Target: Pru domain-containing protein, from Babesia: MEGCIHTLFQIRAGKCLVEGDLVQPDLRKGTLALVRTEDQLLRVQWSLRDSLEPEEAFYVFEDAYLVRIDECTDGHVYALRFTENDQELLYWMQETSIGIIKGFVDMVNHTIGYRQDNRECTMMDLE

Starting nanobody, residues numbered sequentially along the chain: QVQLVESGGGLVQAGGSLRLSCAASGSFSRIFLTGWYRQAPGKQRELVAVIGNSRITKYADSVEGRSTISSDNAKNTVYLQLSSLKPEDTAVYYCNAQPGEGRRVTPEDDYWGQGTQVTVSS

The effect of each swap is judged by how well a computer model rates the interface it predicts, so structures and outcomes alike are computed, not measured.

## Q98H with R103N

**Problem.** The first mutant changes two residues in the binder's CDR3. In the starting design, our first template, Gln98 hydrogen-bonds to the target's Tyr59. Arg103 packs against Phe58 and Phe82, forms salt bridges with Asp63 and Glu84, and hydrogen-bonds to Tyr59 through both backbone and side chain. Does the double swap weaken the interaction between the binder and the target?

**Solution.** No, the predicted interaction is essentially unaffected, and the template stays as it was. His98 now packs on Tyr59. Asn103 gives up both salt bridges but keeps its hydrogen bonds to Tyr59 and its contact with Phe82. Those surviving contacts may be why the loss of charge costs so little here.

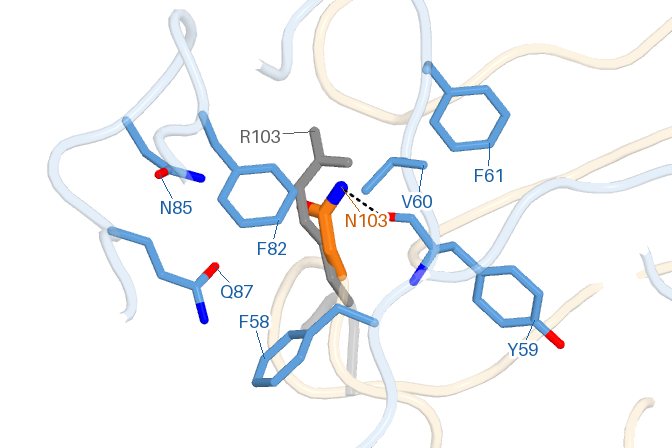
Close-up of R103N, with the old side chain in gray, the new one in orange, and target residues including Phe58, Tyr59, Phe82 and Asn85 in blue. The close-ups each come from a single predicted structure, whose polar contacts are dashed; some don't hold up in repeat predictions, and the text doesn't count them.

## F32W with D110F

**Problem.** Phe32, in CDR1, packs on the target's Tyr59 and Phe61. Asp110, late in CDR3, has no steady contact with the target. Determine whether predicted binding rises after F32W and D110F.

**Solution.** No, it is predicted to fall, and by a lot; the template is kept. The model cannot settle on a reliable placement for this mutant, so there are no new contacts to read. Tryptophan is aromatic like phenylalanine but larger, and its extra bulk may not fit. D110F could equally be at fault.

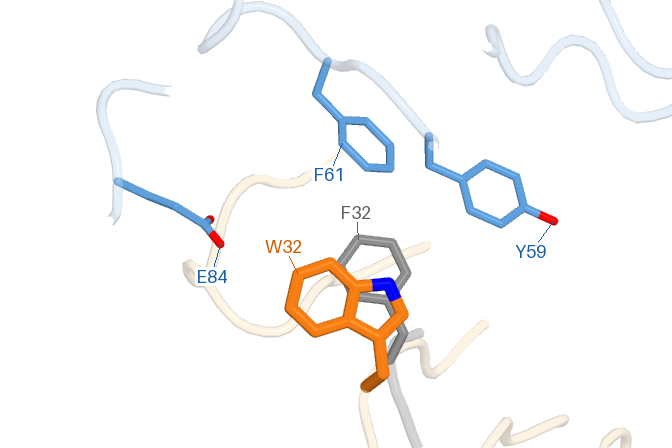
Close-up of F32W laid onto the earlier design's pose, with the target's Tyr59, Phe61 and Glu84.

## S54Y with V105S

**Problem.** Ser54, in CDR2, packs on the target's Glu84. Val105, in CDR3, packs on Arg43, Ala57 and Tyr59 and shares a backbone-to-backbone hydrogen bond with Ala57. If you have time, could you check for me whether S54Y plus V105S gives the target a stronger partner than the template?

**Solution.** No, a much weaker one is predicted, and the template is unchanged. Again the binder has no dependable position. Serine is smaller and more polar than valine, so it probably offers less to the nonpolar surface around Ala57, though S54Y may share the blame.

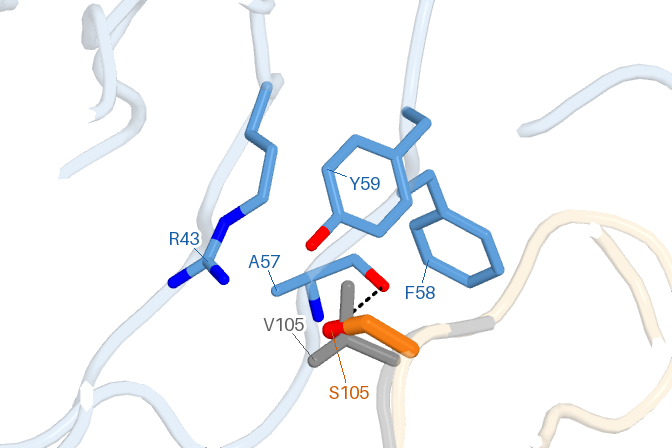
Close-up of V105S, with the target's Arg43, Ala57, Phe58 and Tyr59.

## V105K with D110K

**Problem.** Here Val105, with the same contacts as before, becomes lysine, and so does Asp110, which touches nothing steadily. Does this pair of swaps leave the predicted affinity of the binder intact?

**Solution.** No, predicted affinity drops sharply, and the template stands. No trustworthy pose emerges. One likely problem is that Lys105 would bring a positive charge close to the target's own positive Arg43. The contribution of D110K can't be separated out.

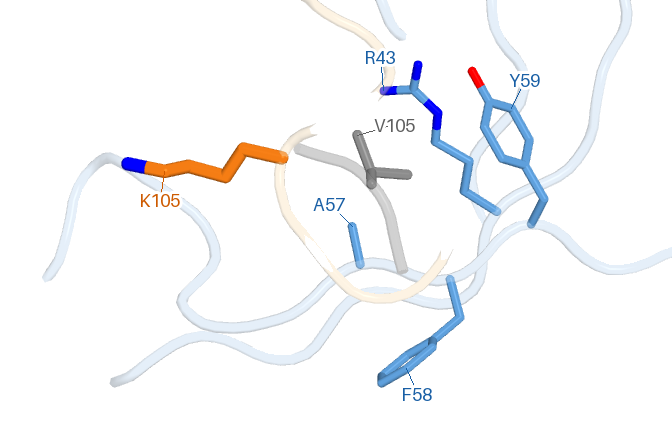
Close-up of V105K laid onto the earlier design's pose, with the target's Arg43, Ala57, Phe58 and Tyr59.

## R104L with V105S

**Problem.** Arg104 forms a salt bridge with the target's Glu56 and packs on Phe58. Its neighbor Val105 makes the contacts we already know. Can you tell me, please, whether predicted binding to the target gets worse or better with the R104L and V105S variant?

**Solution.** Worse, most likely, and by a large margin, so the template is retained. The model is unsure where the binder sits. Leucine has no charge to offer Glu56, which probably hurts, but V105S is present too, as it was in an earlier failure.

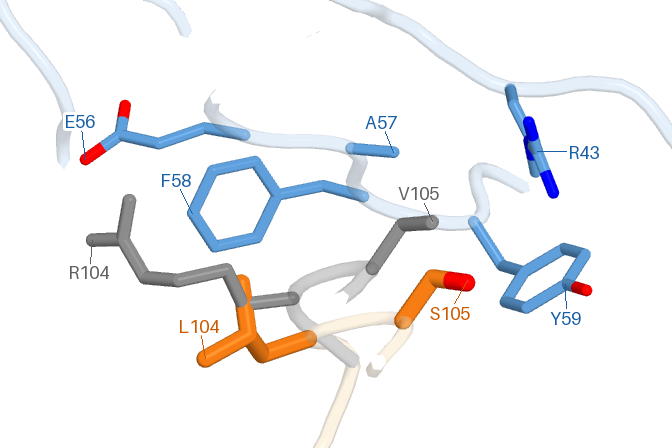
Close-up of R104L and V105S, with the target's Arg43, Glu56, Ala57, Phe58 and Tyr59.

## R103K with D110N

**Problem.** Arg103 returns, with its salt bridges to Asp63 and Glu84, its packing on Phe58 and Phe82, and its hydrogen bonds to Tyr59. Lysine keeps the positive charge. Asp110, still without steady contact, becomes asparagine. I'd welcome your opinion on whether the two swaps push the predicted affinity of the binder up or down.

**Solution.** Down, and far down, by prediction; the template remains. The placement is unreliable, and the contacts don't explain why. Charge alone is no guide: lysine keeps it and this mutant fails, while R103N loses it and holds level in other company.

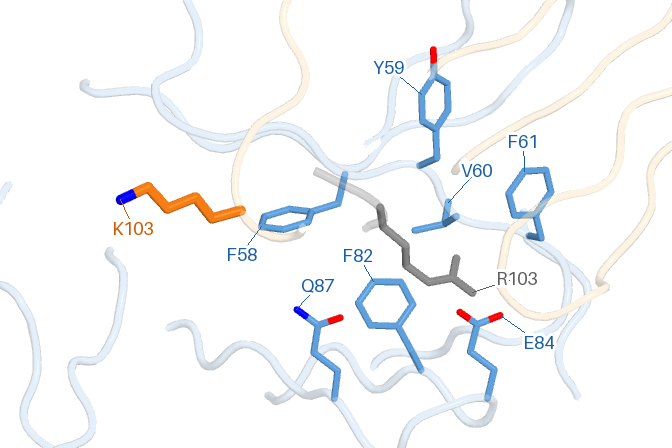
Close-up of R103K laid onto the earlier design's pose, with target residues including Phe58, Tyr59, Phe82 and Glu84.

## L33E with R103Q

**Problem.** Leu33, in CDR1, packs on the target's Tyr59 and Phe61. It becomes glutamate, while Arg103, with the contacts just described, becomes glutamine. Does this mutant weaken the interaction between the binder and the target?

**Solution.** Yes, the model predicts a much weaker interaction, and the template holds its place. No confident arrangement survives. A charged glutamate is probably a poor match for the two aromatic rings Leu33 meets, but R103Q may contribute as well.

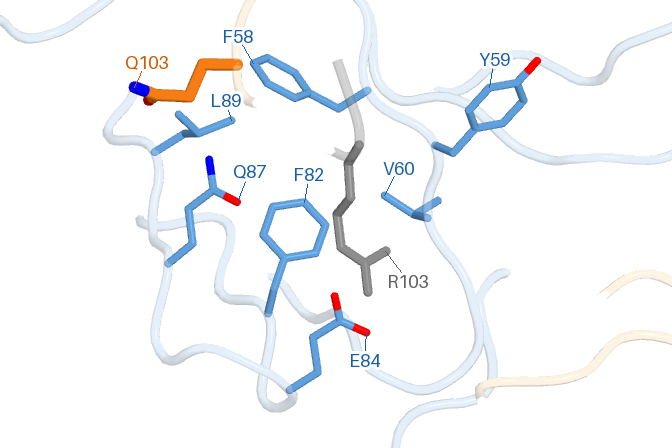
Close-up of R103Q laid onto the earlier design's pose, with target residues including Phe58, Tyr59, Phe82 and Glu84.

## F32P with V105F

**Problem.** Phe32 packs on Tyr59 and Phe61, and Val105 on Arg43, Ala57 and Tyr59. Proline replaces the first, phenylalanine the second. Determine whether predicted binding rises after the double swap.

**Solution.** No, it is predicted to fall steeply, and the template is not replaced. The pose is too uncertain to read. Proline lacks an aromatic ring and stiffens the backbone, which may disturb CDR1. Whether V105F helps or harms is hidden by its partner.

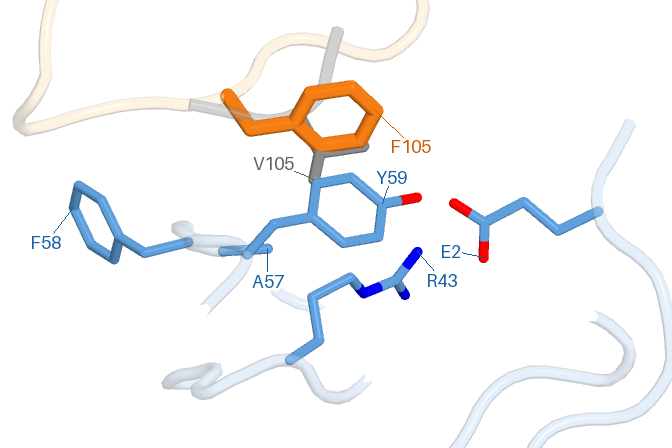
Close-up of V105F, with the target's Glu2, Arg43, Ala57, Phe58 and Tyr59.

## G52L with Q98H

**Problem.** Gly52, in CDR2, has no steady contact with the target. Gln98 hydrogen-bonds to Tyr59, and we have already met its swap to histidine. If you have time, could you check for me whether G52L plus Q98H gives the target a stronger partner than the template?

**Solution.** Yes, a stronger partner is predicted, and both swaps enter the template. Leu52 packs on the target's Phe61, while His98 keeps the hydrogen bond to Tyr59 and packs on it too. Phe32 loses its contacts with Tyr59 and Phe61, and Tyr37 its hydrogen bond to Asp39. A nonpolar leucine against Phe61 plausibly helps, but the pair was tested together.

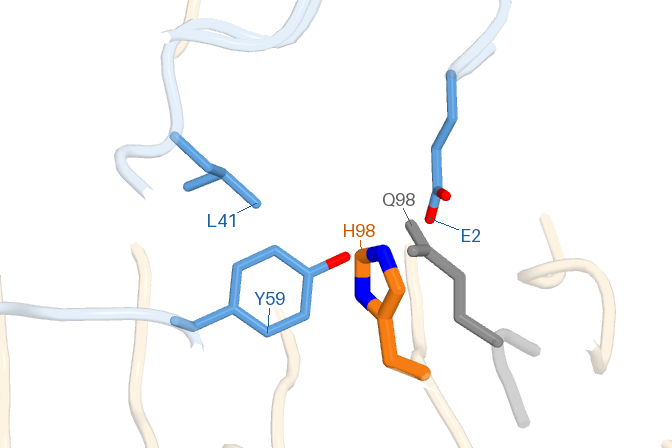
Close-up of Q98H, with the target's Glu2, Leu41 and Tyr59.

## L52A with V105T

**Problem.** In the new template, Leu52 packs on Phe61. Val105 packs on Arg43, Ala57, Phe58 and Tyr59 and keeps its backbone hydrogen bond with Ala57. Does trimming them to alanine and threonine leave the predicted affinity of the binder intact?

**Solution.** No, predicted affinity drops greatly, and the template is kept. The binder shifts on the target. Ala52 still reaches Phe61. Thr105 keeps the backbone bond and adds one from its side chain to Ala57's backbone, yet loses its packing. That lost nonpolar contact is a likely cost, one the extra hydrogen bond doesn't appear to repay.

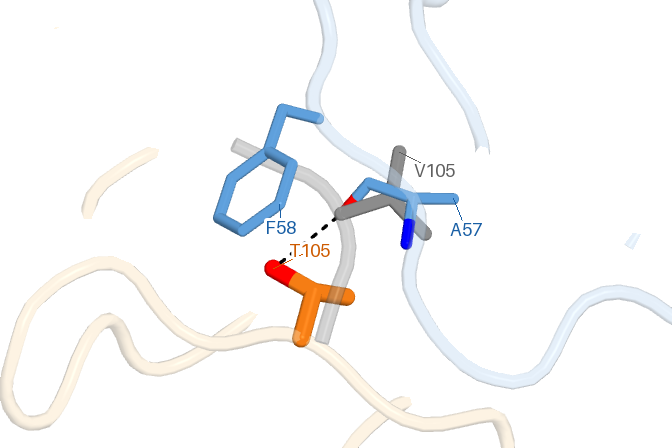
Close-up of V105T, with the old binder laid onto the new pose and the target's Ala57 and Phe58.

## L33K with R104Y

**Problem.** Leu33 packs on Tyr59 and Phe61, and Arg104 now packs on Phe58. They become lysine and tyrosine. Can you tell me, please, whether predicted binding to the target gets worse or better with this variant?

**Solution.** Worse, most likely, and severely so; the template is unchanged. The model finds no pose it trusts. As with L33E, a charge replaces a nonpolar side chain facing aromatic rings, a probable handicap, though R104Y is not cleared.

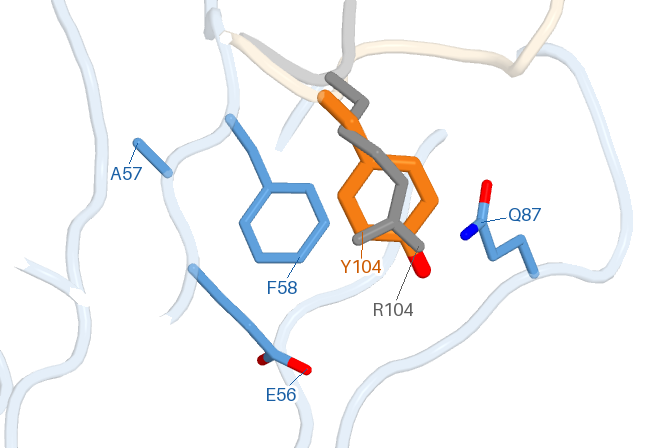
Close-up of R104Y, with the target's Glu56, Ala57, Phe58 and Gln87.

## G102M with V105F

**Problem.** Gly102, in CDR3, has no steady contact. Val105 packs on Arg43, Ala57, Phe58 and Tyr59. V105F appears again, this time beside G102M. I'd welcome your opinion on whether the pair pushes the predicted affinity of the binder up or down.

**Solution.** Up, according to the prediction, and both swaps join the template. The pose shifts. Met102 packs on Asn85, and Phe105 trades Phe58 for Glu2 while keeping its other contacts and the backbone bond. Arg55 gains a salt bridge with Glu84 as Arg103 loses its own. Phenylalanine's larger nonpolar surface may help, but the two swaps share the credit.

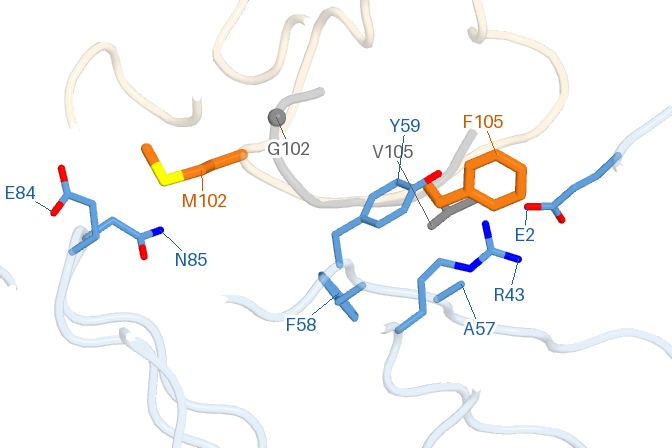
Close-up of G102M and V105F, with target residues including Glu2, Arg43, Ala57, Tyr59 and Asn85.

## I56S with R103K

**Problem.** Ile56, in CDR2, packs on the target's Phe61, Asp63 and Glu84. Arg103 packs on Phe58, Tyr59 and Phe82, bridges to Asp63, and hydrogen-bonds to Asn85 and, through its backbone, to Tyr59. Does changing them to serine and lysine weaken the interaction between the binder and the target?

**Solution.** Yes, a far weaker interaction is predicted, and the template stays. The binder's position can't be trusted. Small, polar serine probably gives Phe61 less to pack against, while R103K accompanies a second collapse.

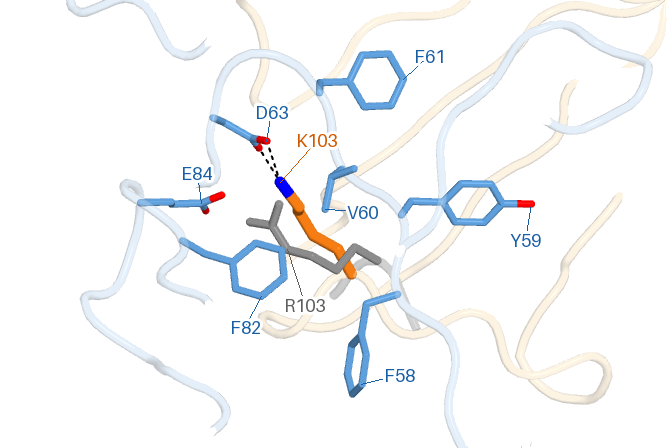
Close-up of R103K, with target residues including Tyr59, Asp63, Phe82 and Glu84.

## N53Y with I56V

**Problem.** Asn53, in CDR2, hydrogen-bonds to Glu84 and packs on it. Ile56 packs on Phe61, Asp63 and Glu84. Determine whether predicted binding rises after N53Y and I56V.

**Solution.** No, the prediction is a large fall, and the template survives. Tyr53 has only a marginal contact with Glu84, and Val56 no longer reaches it. Arg55 also loses its salt bridge there, although Arg103 gains one. With contacts both lost and gained, they don't clearly explain so large a drop.

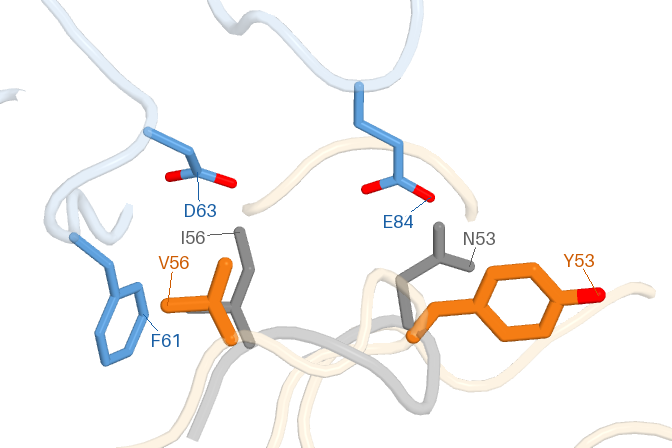
Close-up of N53Y and I56V, with the target's Phe61, Asp63 and Glu84.

## K58R with P99A

**Problem.** Lys58, in CDR2, packs on the target's Leu41. Pro99, in CDR3, has no steady contact. If you have time, could you check for me whether K58R plus P99A gives the target a stronger partner than the template?

**Solution.** Yes, a stronger partner is predicted, and the template takes on both swaps. Arg58 packs on Phe61 and forms a salt bridge with Glu62, a natural pairing of opposite charges that may account for some of the gain. Ala99 still touches nothing steadily. Asn53 loses its contacts with Glu84 and Met102 its contact with Asn85, evidently without great cost.

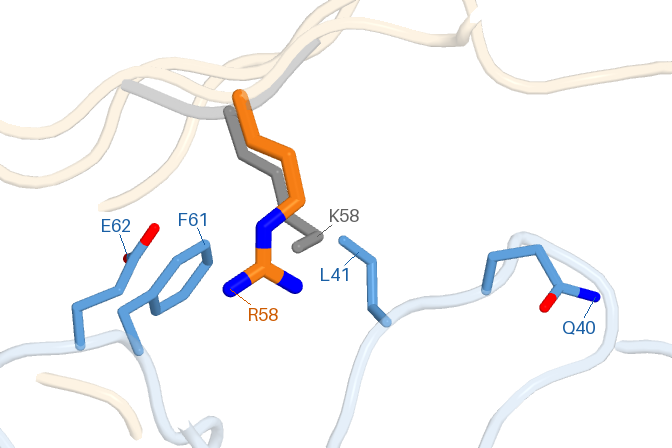
Close-up of K58R, with the target's Gln40, Leu41, Phe61 and Glu62.

## I56R with R103G

**Problem.** Ile56 packs on Phe61, Asp63 and Glu84. Arg103 bridges to Asp63, packs on Phe82 and shares a backbone hydrogen bond with Tyr59. Does the swap to arginine and glycine leave the predicted affinity of the binder intact?

**Solution.** No, predicted affinity drops heavily, and the template is final. Arg56 gains a salt bridge with Glu84 but loses Phe61. Gly103 keeps only the backbone bond; with no side chain, it cannot replace the contacts with Asp63 and Phe82, a likely part of the loss.

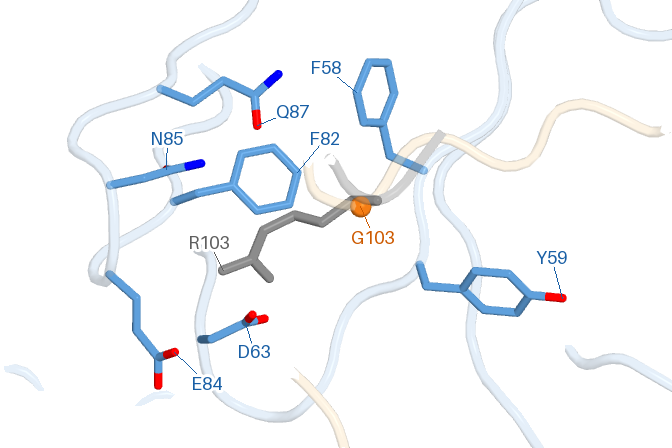
Close-up of R103G, with target residues including Tyr59, Asp63, Phe82 and Glu84.

## The overall best

The best design is the template carrying G52L, Q98H, G102M, V105F, K58R and P99A, predicted to be a far better partner than the starting nanobody: QVQLVESGGGLVQAGGSLRLSCAASGSFSRIFLTGWYRQAPGKQRELVAVILNSRITRYADSVEGRSTISSDNAKNTVYLQLSSLKPEDTAVYYCNAHAGEMRRFTPEDDYWGQGTQVTVSS

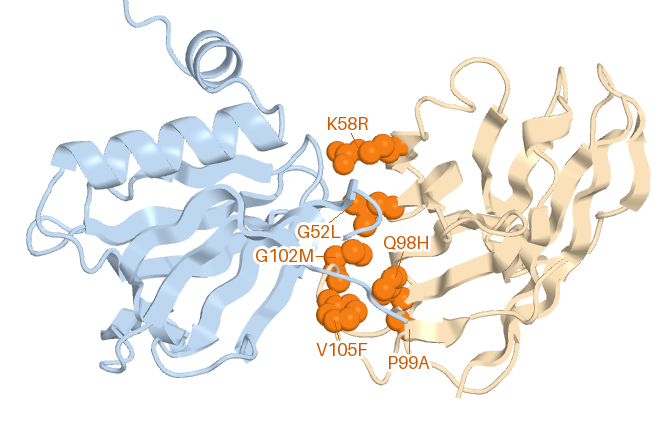
The whole final complex, with the target in pale blue, the binder in pale orange, and the side chains that differ from the start as orange spheres.

## What this target wants from a binder

The predictions favor a nonpolar side chain at binder position 105, against the target's Ala57 and Tyr59. Valine and phenylalanine both serve, though phenylalanine fails beside F32P; serine, threonine and lysine all accompany large losses. Leucines at 33 and 52 and isoleucine at 56 suit the aromatic Phe61, and Leu33 meets Tyr59 as well. Charge at 33 is best avoided, and every replacement tried at 56 comes with a steep fall.

Around this greasy patch, the target's acids favor arginines: Arg58 for Glu62, Arg55 for Glu84, Arg104 for Glu56 and Arg103 for Asp63. Arg103 is the safest choice at its position, since lysine, glutamine and glycine all appear in failures, yet asparagine holds level once. Histidine at 98 is well tolerated beside Tyr59.

Some doubts remain. Every mutant carries two swaps, so no single residue's effect is proven. Met102 and Ala99 have no steady contact in the final design, and their value is unclear. Changes at Phe32 and Asp110 accompany only failures, so the predictions favor leaving both alone, even though Asp110 never touches the target steadily.